Mutating a minibinder against a UPF0303 protein

The target is the UPF0303 protein SAMN05428963_101292 from Alphaproteobacteria.

Target sequence: MLDHDQRQSIERDIVLIARQEETLVLPTFDEDVAWALGSRLRRLGAGLPIVIDVRRFGLPLFFTALPGSAPDNVEWVRRKSSLVARFYRASYAVGLDLRLKETTLTSRFGISEADYAAHGGSFPIRTVSSGIVGSLTVSGLRQRDDHALVVRALAEHLDIDPAETALPDQ

Starting binder sequence: GIEKELKALFKEVQEKFKDLLERGKGMTGEELEYEVDDLLFYLDQQFKELVERFGEVNEEARKEFRKFKEQLKKEMDEFMKKLE

All structures and outcomes here are computed predictions, and none has been tested by experiment.

Q: Binder E30 lies against target W76 and H119, forms a salt bridge with K80, and hydrogen bonds to S139 and the G140 backbone. Binder D77 forms a salt bridge with target R142. What does E30Q+D77V do?

A: The pair is predicted to be severely damaging and is dropped. The binder can no longer be placed reliably on the target. Lost charge pairing is a likely cause, though neither mutation can be blamed individually.

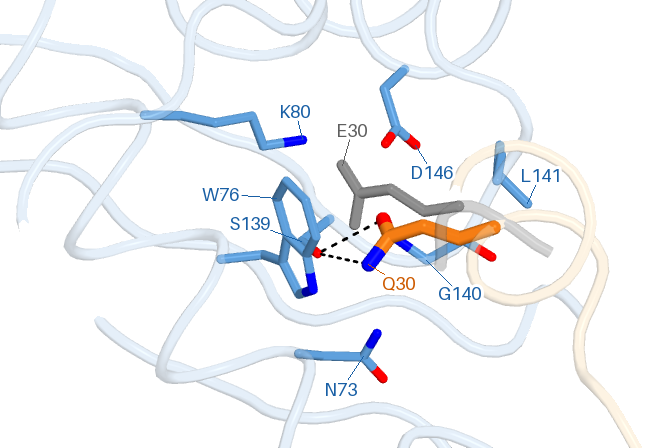
E30Q near target W76, K80 and S139, with the old side chain in gray, the new one in orange and target residues in blue. Only one of the repeated predictions is pictured each time, with dashes for its possible hydrogen bonds; the discussion ignores those that don't recur across predictions.

Q: Binder E30 pairs with target K80, while its neighbor E31 sits near another acid, target D72. How does E30N+E31L fare?

A: Computed binding goes down sharply, so the starting design stays. Again no dependable binding position emerges. Both steps replace the acid at position 30 with a neutral amide, which suggests that its charge matters, although each includes a second mutation.

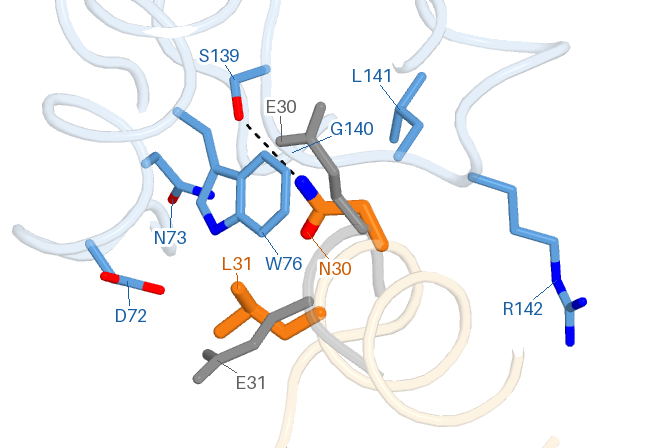
E30N+E31L with target D72, N73, W76 and S139.

Q: Binder G29, at the start of helix 2, only grazes target G140 and L141. What follows from G29M?

A: It is predicted to be beneficial and is carried forward. The methionine rests against target L141 and R142, while binder T28 gains a hydrogen bond to target D72. A flexible, nonpolar side chain probably covers surface that glycine cannot reach.

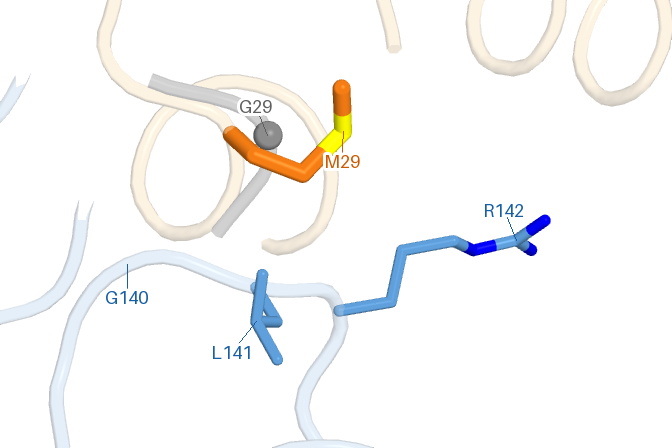
G29M beside target G140, L141 and R142.

Q: Farther along helix 2, binder Q45 makes slight contact with target E102. What is the effect of Q45L?

A: The mutation is predicted to weaken binding and is discarded. Leucine makes no lasting contact with the target. A polar residue may suit this spot beside an acid better, but so faint a contact explains little.

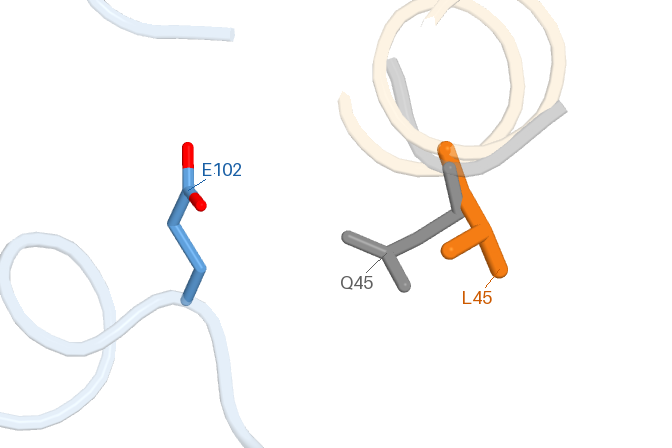
Q45L beside target E102.

Q: In helix 3, binder K73 brushes target Q6. What happens with K73H?

A: This step is predicted to be neutral, and K73 stays. Histidine has no persistent target partner, and the lysine's light touch probably contributes little.

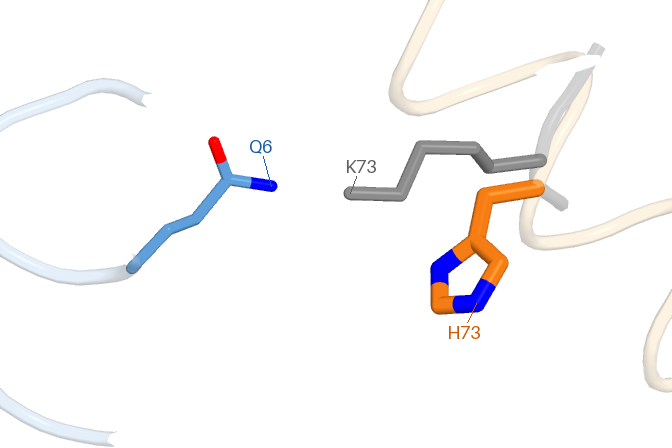
K73H beside target Q6.

Q: Binder E31 carries its negative charge close to that of target D72. How does E31P compare with the best design so far?

A: Computed binding is about level, so the mutation is not kept. Proline removes the like-charge pairing and leans on target W76. An early helix position often accommodates proline, which may explain the tolerance.

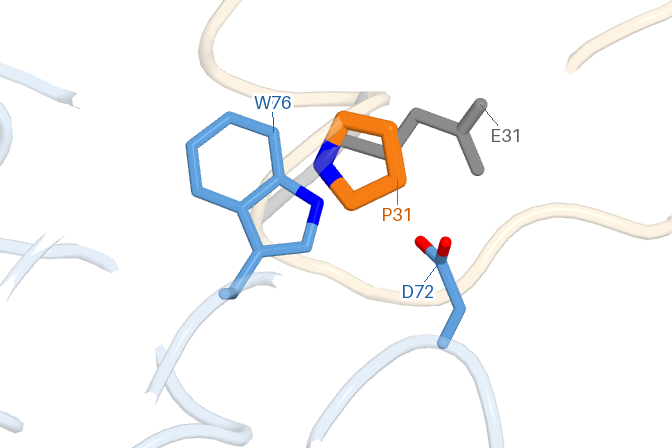
E31P with target D72 and W76.

Q: In helix 2, binder D44 touches target M1 and hydrogen bonds to its backbone, and binder K48 forms a salt bridge with target E102. What does D44H+K48Y do?

A: It is predicted to be strongly deleterious and is dropped. The histidine hardly reaches target M1, and the tyrosine settles against M1 instead. The hydrogen bond and salt bridge disappear, and binder F41 loses touch with target E102. These losses plausibly loosen this end of the helix, but each mutation's share is unknown.

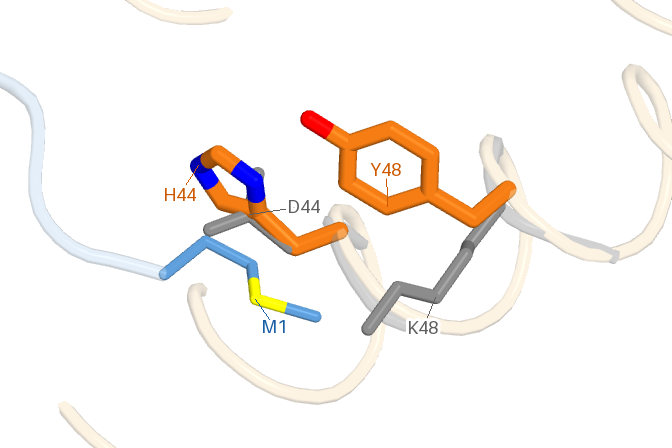
D44H+K48Y near target M1, with the old binder laid onto the new pose.

Q: Binder F41, also in helix 2, rests against target loop residues E102 and T104. What comes of F41Y?

A: Computed binding goes down, and F41 is retained. Tyrosine holds no steady contact, and the links from binder D44 to the target M1 backbone and from binder K48 to target E102 are lost. The added hydroxyl may fit poorly against the loop and shift the binder.

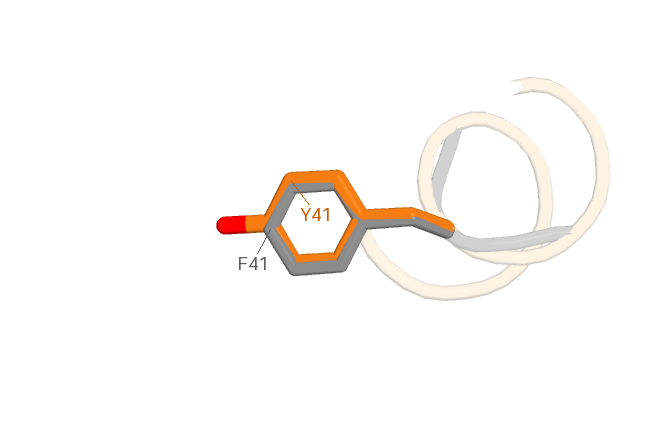
F41Y with the old binder laid onto the new pose and no target residue close enough to draw.

Q: Binder E31 still sits near the like charge of target D72. What about E31S?

A: This mutation is predicted to be advantageous and joins G29M in the best design so far. Serine hydrogen bonds to target D72 and W76. Proline also removes the charge but brings no gain, so the benefit probably depends on the small hydroxyl side chain finding these partners.

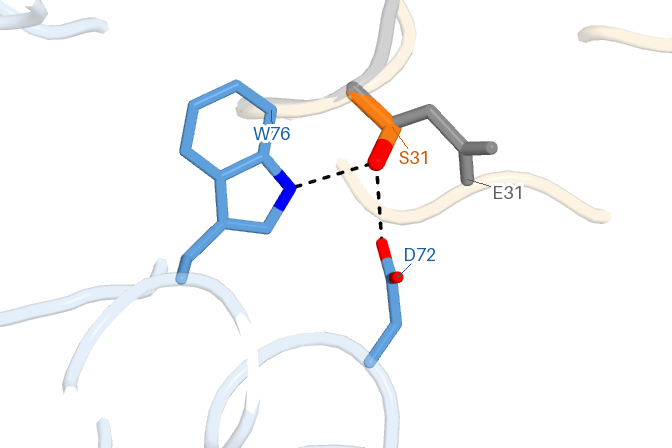
E31S with target D72 and W76.

Q: In helix 3, binder M80 lies against target R142. How does M80W fare?

A: It is predicted to be tolerated, without a gain, and M80 stays. Tryptophan keeps the contact with target R142, while binder D77 loses its salt bridge to that arginine. The bridge may be dispensable, or the larger ring may compensate for it.

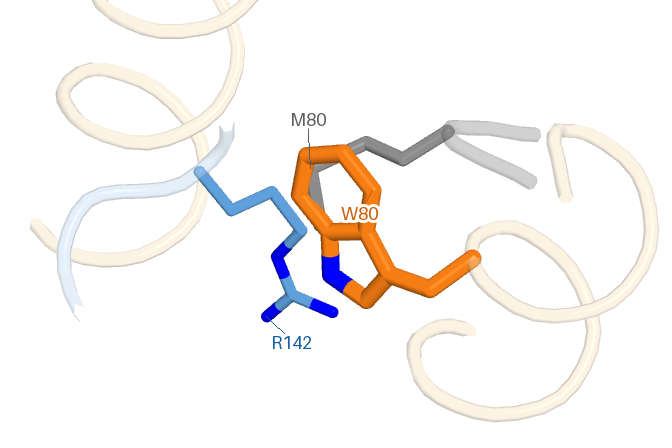
M80W beside target R142.

Q: Midway along helix 2, binder D37 lightly touches target Q143. What does D37A do?

A: The change is predicted to be deleterious and is set aside. Alanine falls out of contact, although binder E33 gains a hydrogen bond to target H119. The aspartate may contribute more than its light touch suggests.

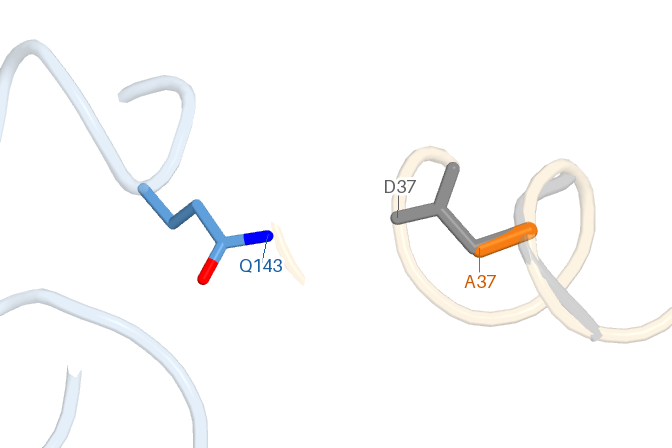
D37A beside target Q143.

Q: Starting again from binder D37 and its marginal contact with target Q143, what happens with D37Y?

A: Computed binding is essentially unchanged, so D37 remains. Tyrosine reaches a different partner, target R99. Taken with the alanine result, this suggests that the position needs enough side chain to reach the target, with the negative charge optional.

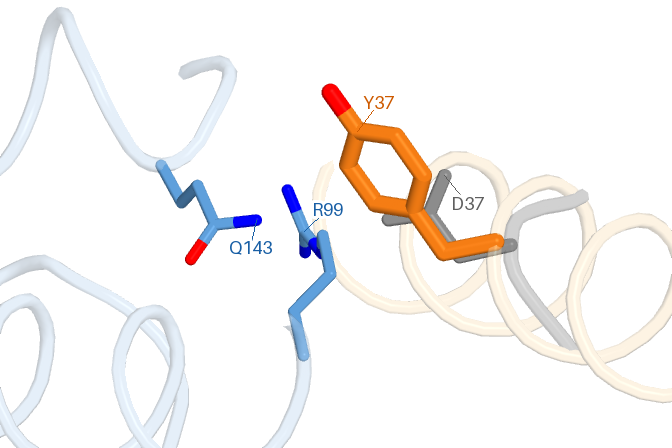
D37Y with target R99 and Q143.

Q: Binder F47, in helix 2, sits against target M1. What is the effect of F47W?

A: The swap is predicted to be neutral and is not adopted. Tryptophan only skims target M1, so close contact from this position seems to matter little.

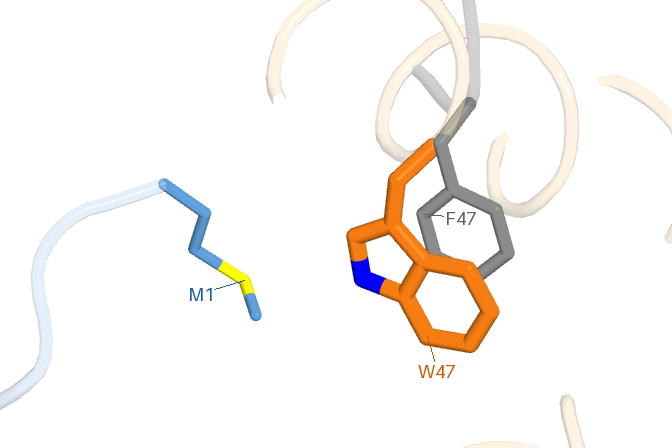
F47W beside target M1.

Q: Binder I2, in helix 1, has no regular target contact, whereas binder E30 engages target W76, K80, H119, S139 and G140, near the like charge of D146. What does I2F+E30D do?

A: The pair is predicted to strengthen binding, and both mutations are carried forward. Binder F2 stays out of the interface. Binder D30 gives up target H119, keeps the other interactions and adds a hydrogen bond to target N73, which binder T28 now touches too. The shorter acid may fit more snugly while preserving the charge, making E30D the likelier contributor, but it is not tested alone.

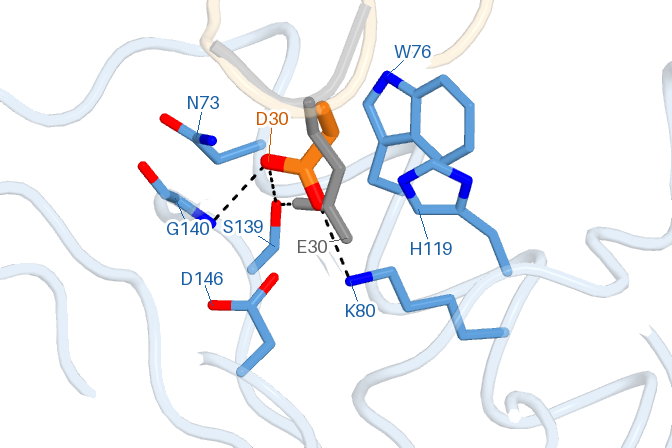
E30D among target N73, W76, K80, H119, S139, G140 and D146.

Q: In the loop before helix 2, binder T28 contacts target D72 and N73 and hydrogen bonds to D72. What follows from T28V?

A: Computed binding holds about steady, and T28 stays. Valine touches the same residues, but the hydrogen bond to target D72 goes, as does the one from binder D30 to target N73. Neither bond appears essential, and the branched shape shared by threonine and valine may be enough.

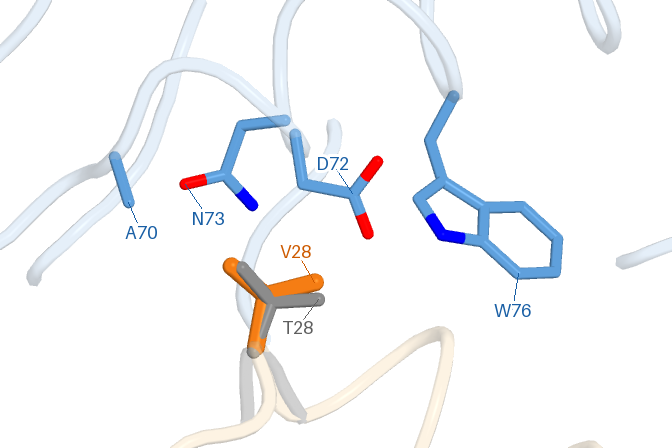
T28V with target A70, D72, N73 and W76.

Q: Binder R66, in helix 3, has no consistent partner on the target. How does R66F fare?

A: It is predicted to be neutral and is left out. Phenylalanine gains contact with target M1, but covering this possibly mobile chain end seems to add little.

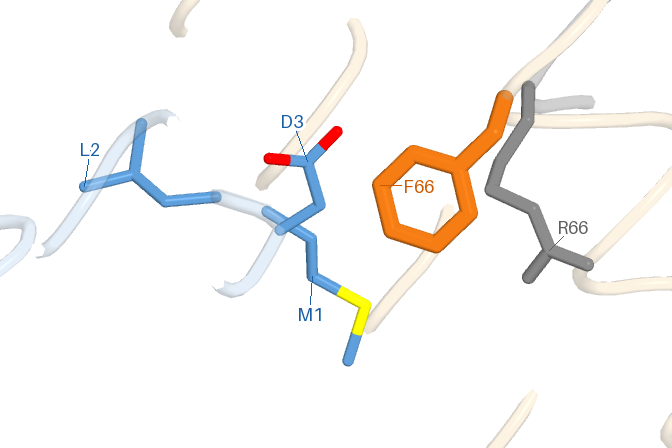
R66F with target M1, L2 and D3.

Q: Binder K69, also in helix 3, just reaches target M1. What does K69A do?

A: The mutation is predicted to be tolerated, with no advantage, so K69 remains. Alanine makes no lasting contact, which suggests that the lysine is peripheral to the interface.

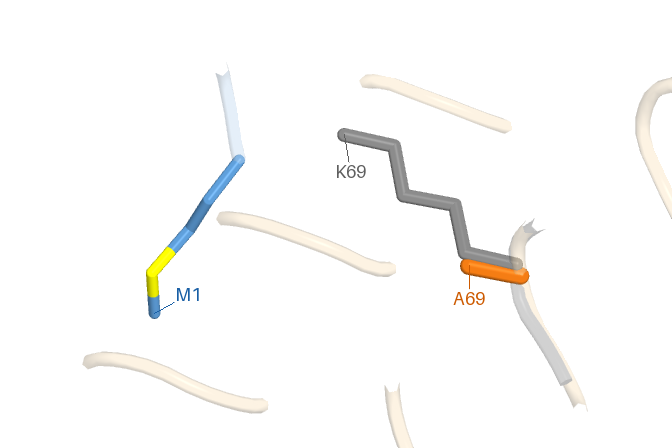
K69A beside target M1.

The best design overall carries I2F+G29M+E30D+E31S. Its computed binding is far better than that of the starting design, and its interface is predicted with confidence.

Final binder sequence: GFEKELKALFKEVQEKFKDLLERGKGMTMDSLEYEVDDLLFYLDQQFKELVERFGEVNEEARKEFRKFKEQLKKEMDEFMKKLE

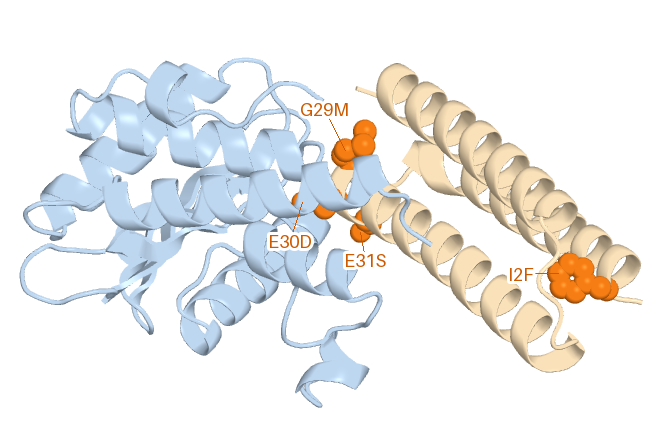
The final complex, with the target in pale blue, the binder in pale orange and side chains that differ from the start as orange spheres.

The predictions favor a binder whose helix 2 carries the interface. At its start, they favor methionine at 29 against target L141 and R142, an acid at 30 to meet target K80, S139 and the G140 backbone, and serine at 31 to hydrogen bond with target D72 and W76. Aspartate appears to suit position 30, though it arrives together with I2F. Position 28 accepts threonine or valine.

Along the helix, binder E33 pairs with target R142, and binder Y34 meets target W76 and E113, though neither is tested by mutation. Position 37 favors a side chain that reaches the target, as the final aspartate does by hydrogen bonding to Q143. Beyond it, the predictions favor binder F41 against the target loop from E102 to T104, binder D44 at the target M1 backbone, and binder K48 opposite target E102. Binder D77, M80 and E84 gather around target R142, but the single mutations in helix 3 make little difference.

The changes to avoid, by these predictions, are tyrosine at 41, alanine at 37, leucine at 45, the pair D44H+K48Y and probably any loss of the charge at 30. Extra aromatic bulk at 37, 47, 66 or 80 is tolerated but brings no computed gain.